The target is thymidylate synthase from Archaeoglobi, an enzyme that makes the DNA precursor dTMP. The sequence used may be one domain of the protein.

Target sequence: MELGIIYSGEFGKRFVSNLAYPYLCPTFGACGINGCDYCKRYDFSSSIVYAKELAEPQEIGLYVEEPESYLEPFECDIAVAINVHPDILVSLPEIGEFKALIVPACNQNWCLPGLRKQLAEKCGELGIEFASPKPFCSLTGNSGWISRFIDEFKIGRPEFRVERGGDAIKKVEVIKSDPCGSAYFVAKRMTGYIIESKEDFWKEIHQHQCAYPCMASMDRDVELKEAPFHLAGYIMVYQFSTAAGVEAEEFVPEHFREIVCRAR

The site is built mostly from helices and loops, and the starting design is an 84-residue minibinder that meets it with three helices.

Starting design: MSRLFKELKDDDELLEAIAREFQSLQEQFQELYIEFLKKRNNAPPDDEDEVVREYRESQASPDKAFNDLMAILLQLVLERRKRR

Folding the sequences together gives this model.
Amino acid sequence: MELGIIYSGEFGKRFVSNLAYPYLCPTFGACGINGCDYCKRYDFSSSIVYAKELAEPQEIGLYVEEPESYLEPFECDIAVAINVHPDILVSLPEIGEFKALIVPACNQNWCLPGLRKQLAEKCGELGIEFASPKPFCSLTGNSGWISRFIDEFKIGRPEFRVERGGDAIKKVEVIKSDPCGSAYFVAKRMTGYIIESKEDFWKEIHQHQCAYPCMASMDRDVELKEAPFHLAGYIMVYQFSTAAGVEAEEFVPEHFREIVCRAR
Amino acid sequence: MSRLFKELKDDDELLEAIAREFQSLQEQFQELYIEFLKKRNNAPPDDEDEVVREYRESQASPDKAFNDLMAILLQLVLERRKRR
């Protein structure tokens, strides 16, 4: 499967580097453990057929007269557009050829609701599969191209396999990671942890998630009524806890339980 | 080694510069992580978001250096593939 990635800002750079994981921990062993056997590193660099860094939208300005001048024509299976100027973003289907478009909103300004609706309508008319996950680690699939992206690149809603010996976490496998790679860091930090209570377990996972340089916005999102960073954290804690056989719904705020606990 | 580094293996000076930069970044991230743990352990619960925000801000320079380096490497590999 071939990827085209159009991006600006540090989240986009991190996303690209995480796909091309050169067997290096994104935190460079900040947890104090040498080597990365627990942070399984998939090298997907051969699948990236186009990668274009753009200036951030605020550096470009409010209006773009010639969106096609900002990038080369490209062809891929999946286009991922991260923090791209709206006028360029809506023009991507005319500039490139792709089967699906993913436009994450880890910051609400990456894809405001009106733009999301416009993109969904345009992609629907052109037979292009569209997703705009908020945050990106909430991405789940169906039977289409986006499901194949998630399965092949192991990116989307975090998924773990956890082996316990009584109350001790013995081994953690990351099946699917968030795009920033924090699932691997959490897996590494939680290996060897001894579960004392549901509350202590939740707090420990949460603290490791917060210690990873996750780049979801900490600013209040008008649709979520909280920061996307908080929702990313609830998804991570819930996914790890349930994989370890520990009930965690009670620690998810009621207004997020549908998104976090009942995602498909 | 990643496929990126294997495609660049004949450029020993570049690979050595990359290795030195990664080691420097490892030391910086480890220091910031230790400082974060100290601040978090001493902070009231109401201050958790502010401590996390400060930590993310302190990482901005080394994080940018890592991201820039990986972006350069990817572009070099993509350019070499076009010349084939």

One part of the site holds the target's charged E10, K13 and R14, along with the stretch from D43 to A51. Another includes F185, R189, E204, Q207 and the largely nonpolar run from C210 to P213. All structures and binding outcomes here come from computation, not experiment.

Round 1 changes R to L at position 3, in the first helix, where the arginine rests against target D43. Predicted binding is essentially unchanged, and the starting design remains the template, the best design so far. Leucine still touches D43 and hydrogen bonds to it through the backbone, which suggests that the positive charge is dispensable.

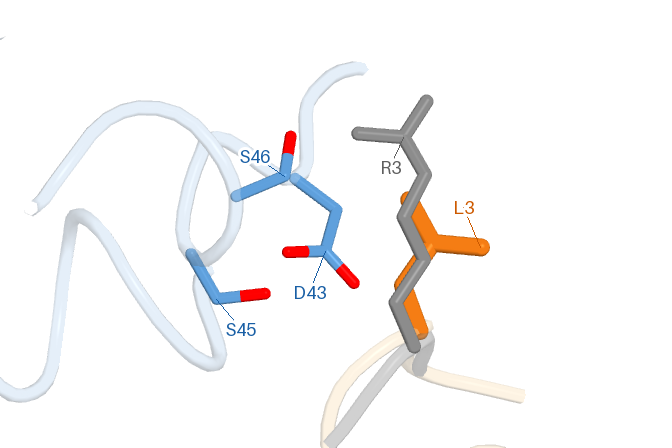
R to L at position 3 near target D43, S45 and S46, with the old side chain gray, the new one orange and target residues blue. In every panel, a dashed line is a polar contact in that particular model; only those that persist from model to model count as bonds in the text.

Round 2 pairs S to Q at position 2 with F to Y at position 36. The serine grazes target A20, Y21 and Y23, while the phenylalanine, in the second helix, lies against target C210 and A211. The result is a predicted gain, and both replacements enter the template. Glutamine finds no lasting partner, and tyrosine stays on A211. An aromatic ring with an added hydroxyl may suit this spot, but neither replacement can be credited alone.

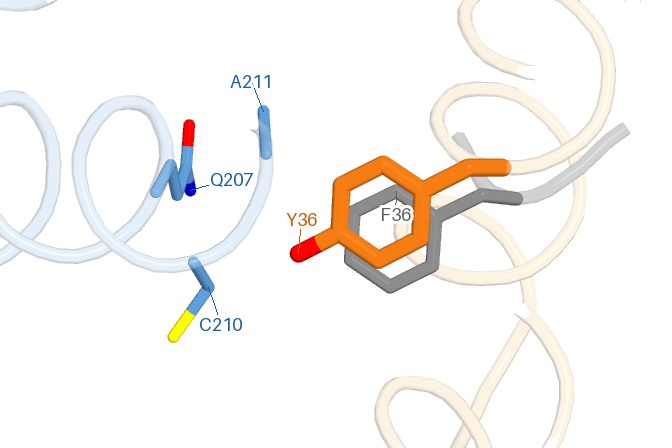
F to Y at position 36, with target Q207, C210 and A211.

Round 3 tries Y to T at position 55, in the third helix. The tyrosine contacts target A211 and P213 and hydrogen bonds to the A211 backbone. Predicted affinity falls, so tyrosine stays. Threonine makes no consistent contact, probably because it is too short to bring its hydroxyl to the target.

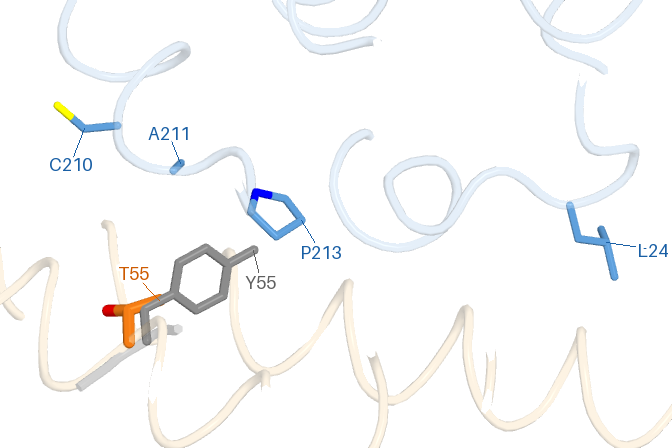
Y to T at position 55, with target L24, C210, A211 and P213.

Further along that helix, round 4 makes L to R at position 74, where the leucine just brushes target V16. The replacement is computed to be unfavorable and is dropped. The complex cannot be modelled reliably, so the new contacts are unknown, though a long, charged side chain may fit poorly beside this nonpolar patch.

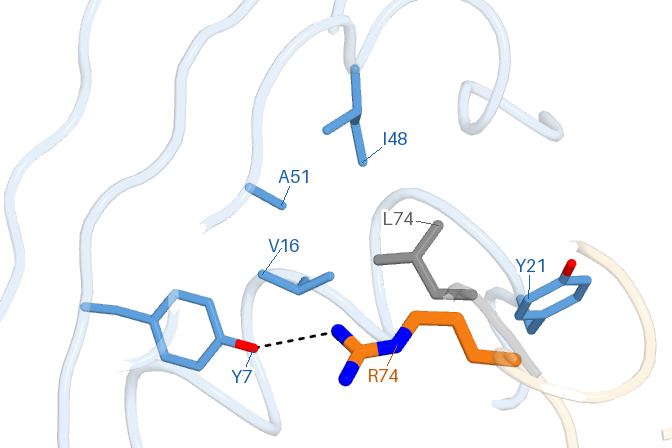
L to R at position 74, with target Y7, V16, Y21, I48 and A51.

Round 5 combines R to G at position 40, in the second helix, with L to M at position 78, in the third. The arginine leans on target Q207, and the leucine has no regular partner. Predicted binding is reduced, and the template stands. No dependable binding arrangement emerges. Glycine removes a contacting side chain and may weaken the helix, but its effect cannot be separated from the methionine's.

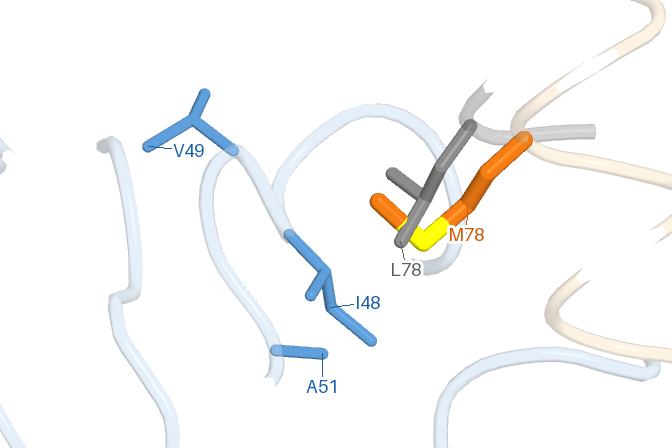
L to M at position 78, with target I48, V49 and A51.

Round 6 is D to L at position 49, early in the third helix. The aspartate touches target M218 and H230 and hydrogen bonds to the latter. The variant is inferior by the score and is set aside. Its placement on the target is uncertain, so leucine's inability to make that side-chain bond is only a possible explanation.

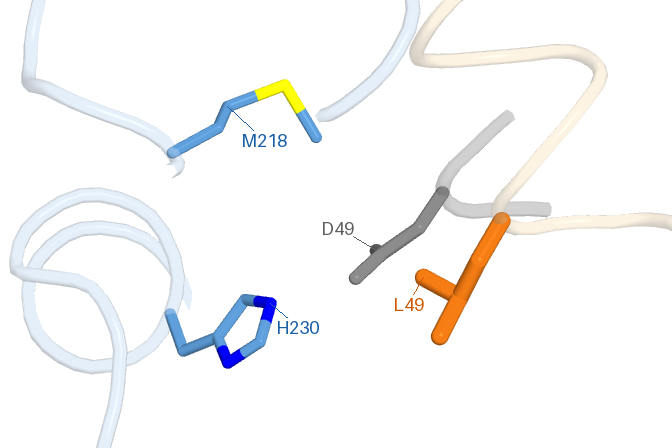
D to L at position 49, with target M218 and H230.

Round 7 makes Y to H at position 55, again replacing the tyrosine that meets target A211 and P213. Predicted binding is improved, and histidine joins the template. It keeps both the packing on A211 and the hydrogen bond to its backbone. Given the threonine result, a polar ring able to reach A211 seems to matter. The local contacts do not explain the advantage over tyrosine, although elsewhere binder R3 gains a salt bridge to target D43 and binder Y33 a hydrogen bond to target H208.

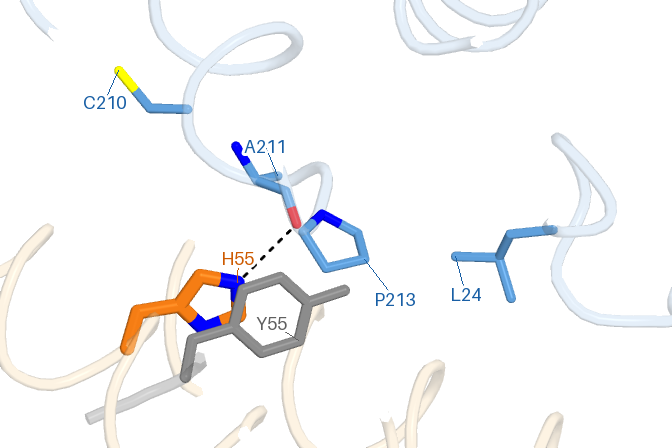
Y to H at position 55, with target L24, C210, A211 and P213.

In round 8 the replacement is Y to D at position 33. This second-helix tyrosine sits against target F28, F185, R189 and A211, besides bonding to H208. Predicted affinity is about level, and the template keeps tyrosine. Aspartate forms a salt bridge with R189, which plausibly offsets the lost aromatic packing.

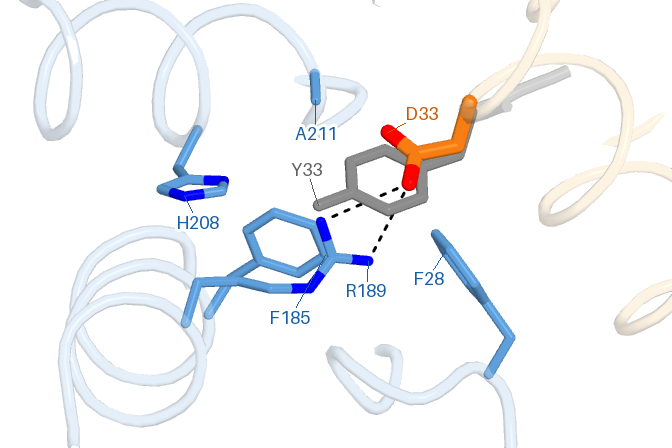
Y to D at position 33, with target F28, F185, R189, H208 and A211.

Round 9 changes Y to N at position 36, where the tyrosine now covers target C210 and A211 and hydrogen bonds to the Q207 backbone. A large predicted loss follows, and tyrosine is retained. The small, polar asparagine holds no stable contact, suggesting that this patch needs a large ring to reach and cover it.

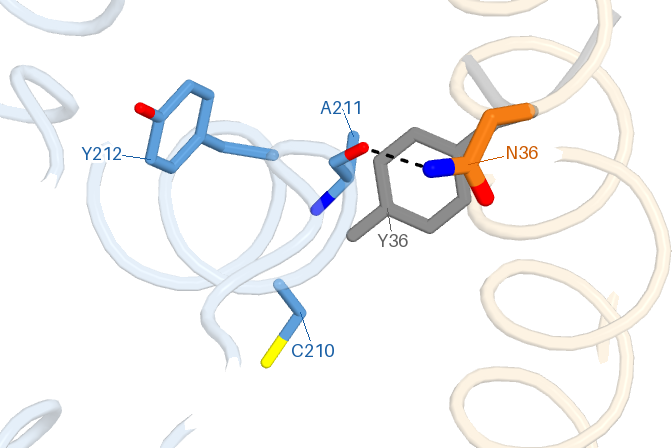
Y to N at position 36, with target C210, A211 and Y212 and the old binder overlaid on the new pose.

Round 10 makes V to A at position 52, a third-helix residue touching target C210, M218 and F229. Predicted affinity rises, and this becomes the template. The binder shifts, setting alanine against C210 and A211, while the backbone of binder M1 gains hydrogen bonds to target A20 and D43. The smaller side chain may let the helix settle more comfortably, even though some contacts of binder R3 and Y33 disappear.

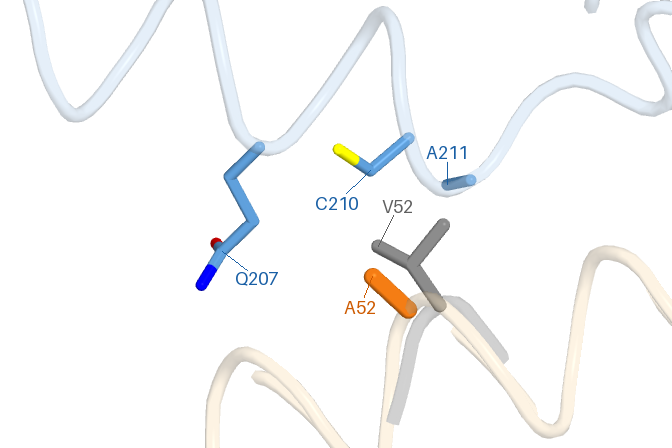
V to A at position 52, with target Q207, C210 and A211 and the old binder overlaid on the new pose.

Round 11 tries R to A at position 83, near the binder's C-terminus, where the arginine has no persistent target contact. The replacement is computed to be roughly neutral and is not kept. Alanine also lacks a partner, as expected outside the interface.

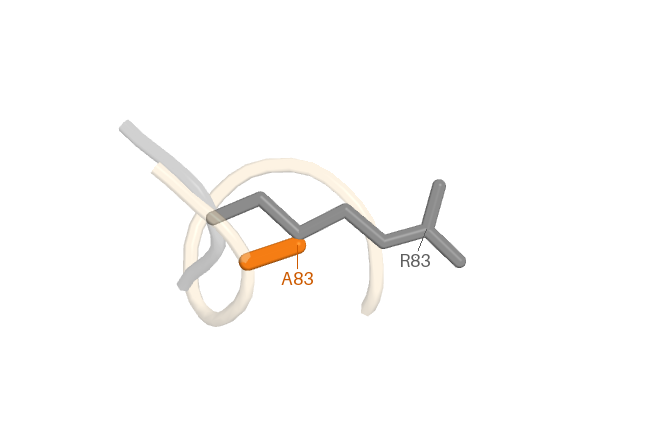
R to A at position 83, with no target residue near enough to draw.

Round 12 joins Y to D at position 33 with R to F at position 40. In the current template, the tyrosine rests on target F185 and R189. The arginine, though close to the like-charged R189, forms a salt bridge with target E204 and a hydrogen bond with Q207. Predicted binding is sharply reduced, and neither replacement is kept. The binder moves, with aspartate pairing with R189 and phenylalanine lying on target H206 and Q207. Since the aspartate alone is neutral in round 8, losing the arginine's polar contacts is the likelier cause, although that comparison uses an earlier template.

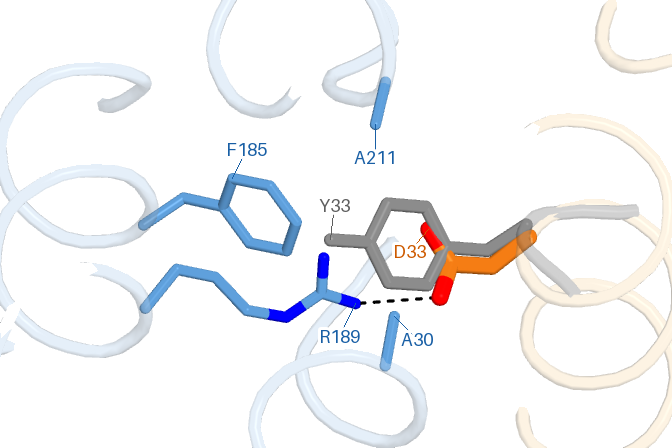
Y to D at position 33, with target A30, F185, R189 and A211 and the old binder overlaid on the new pose.

Round 13 is L to F at position 74, where the leucine now touches target I48. Predicted affinity falls steeply, so leucine remains. The ring reaches target V16, A20, S45, I48 and A51, but the binder's N-terminus loses hydrogen bonds to A20 and D43. The extra bulk may crowd that end out, and a size limit would also fit the arginine result. A side chain that touches more residues need not improve the whole interface.

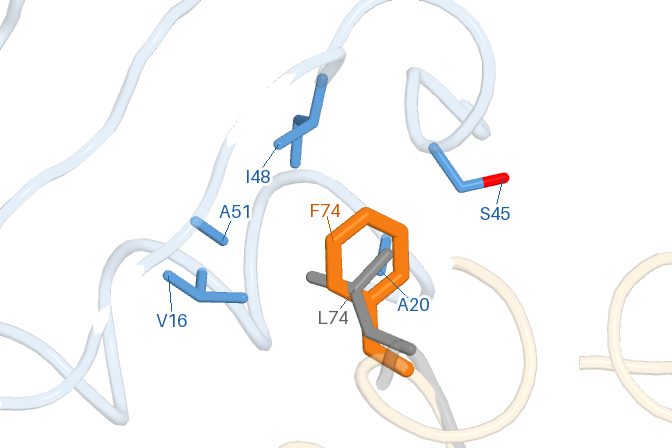
L to F at position 74, with target V16, A20, S45, I48 and A51.

Round 14 combines R to D at position 40 with E to Q at position 48, in the third helix. Both old residues hydrogen bond to target Q207, and the arginine also pairs with target E204. Together the replacements give a predicted loss, leaving the template as it is. In a shifted complex, aspartate keeps a bond to Q207, glutamine disengages, and N-terminal hydrogen bonds are lost. Reversing the charge that paired with E204 may be costly, but either replacement could contribute.

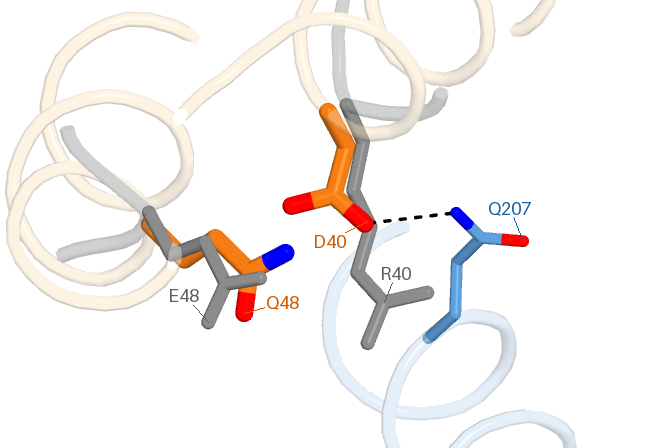
R to D at position 40 and E to Q at position 48, with target Q207 and the old binder overlaid on the new pose.

The best design overall is the round 10 template, carrying Q2, Y36, A52 and H55. It is far superior to the start by the score, and its interface is predicted with confidence.

Final design: MQRLFKELKDDDELLEAIAREFQSLQEQFQELYIEYLKKRNNAPPDDEDEVAREHRESQASPDKAFNDLMAILLQLVLERRKRR

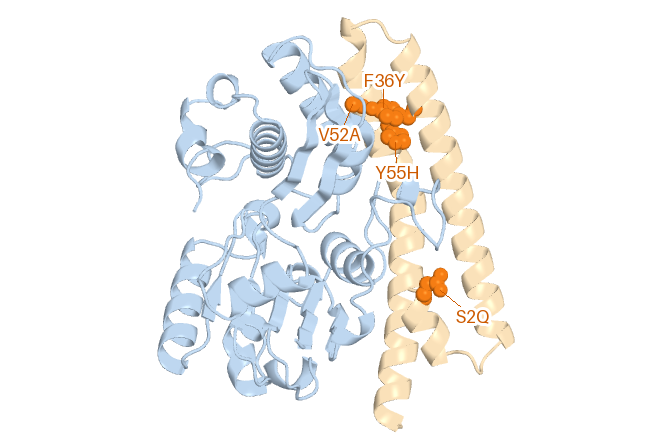
The whole final complex, with the target pale blue, the binder pale orange and side chains that differ from the start as orange spheres.

The predictions favor a binder that fits closely around target C210 and A211, with an aromatic ring at position 36, a small side chain at 52 and a polar ring at 55, where histidine does best of those tried. They also support keeping arginine at 40, facing target E204 and Q207, though that evidence comes only from paired replacements. Aspartate is preferred to leucine at 49, and position 33 appears to accept tyrosine or aspartate opposite target R189.

Across the site, the predictions favor leucine at 74 and an N-terminal backbone free to reach target A20 and D43. Binder D63, K64 and D68 form modelled salt bridges with target R14, E10 and K13, respectively, but their importance is untested. The replacements to avoid, on computed evidence, are short polar side chains at 36 or 55, bulky or charged ones at 74, and probably any that strip the positive charge from 40.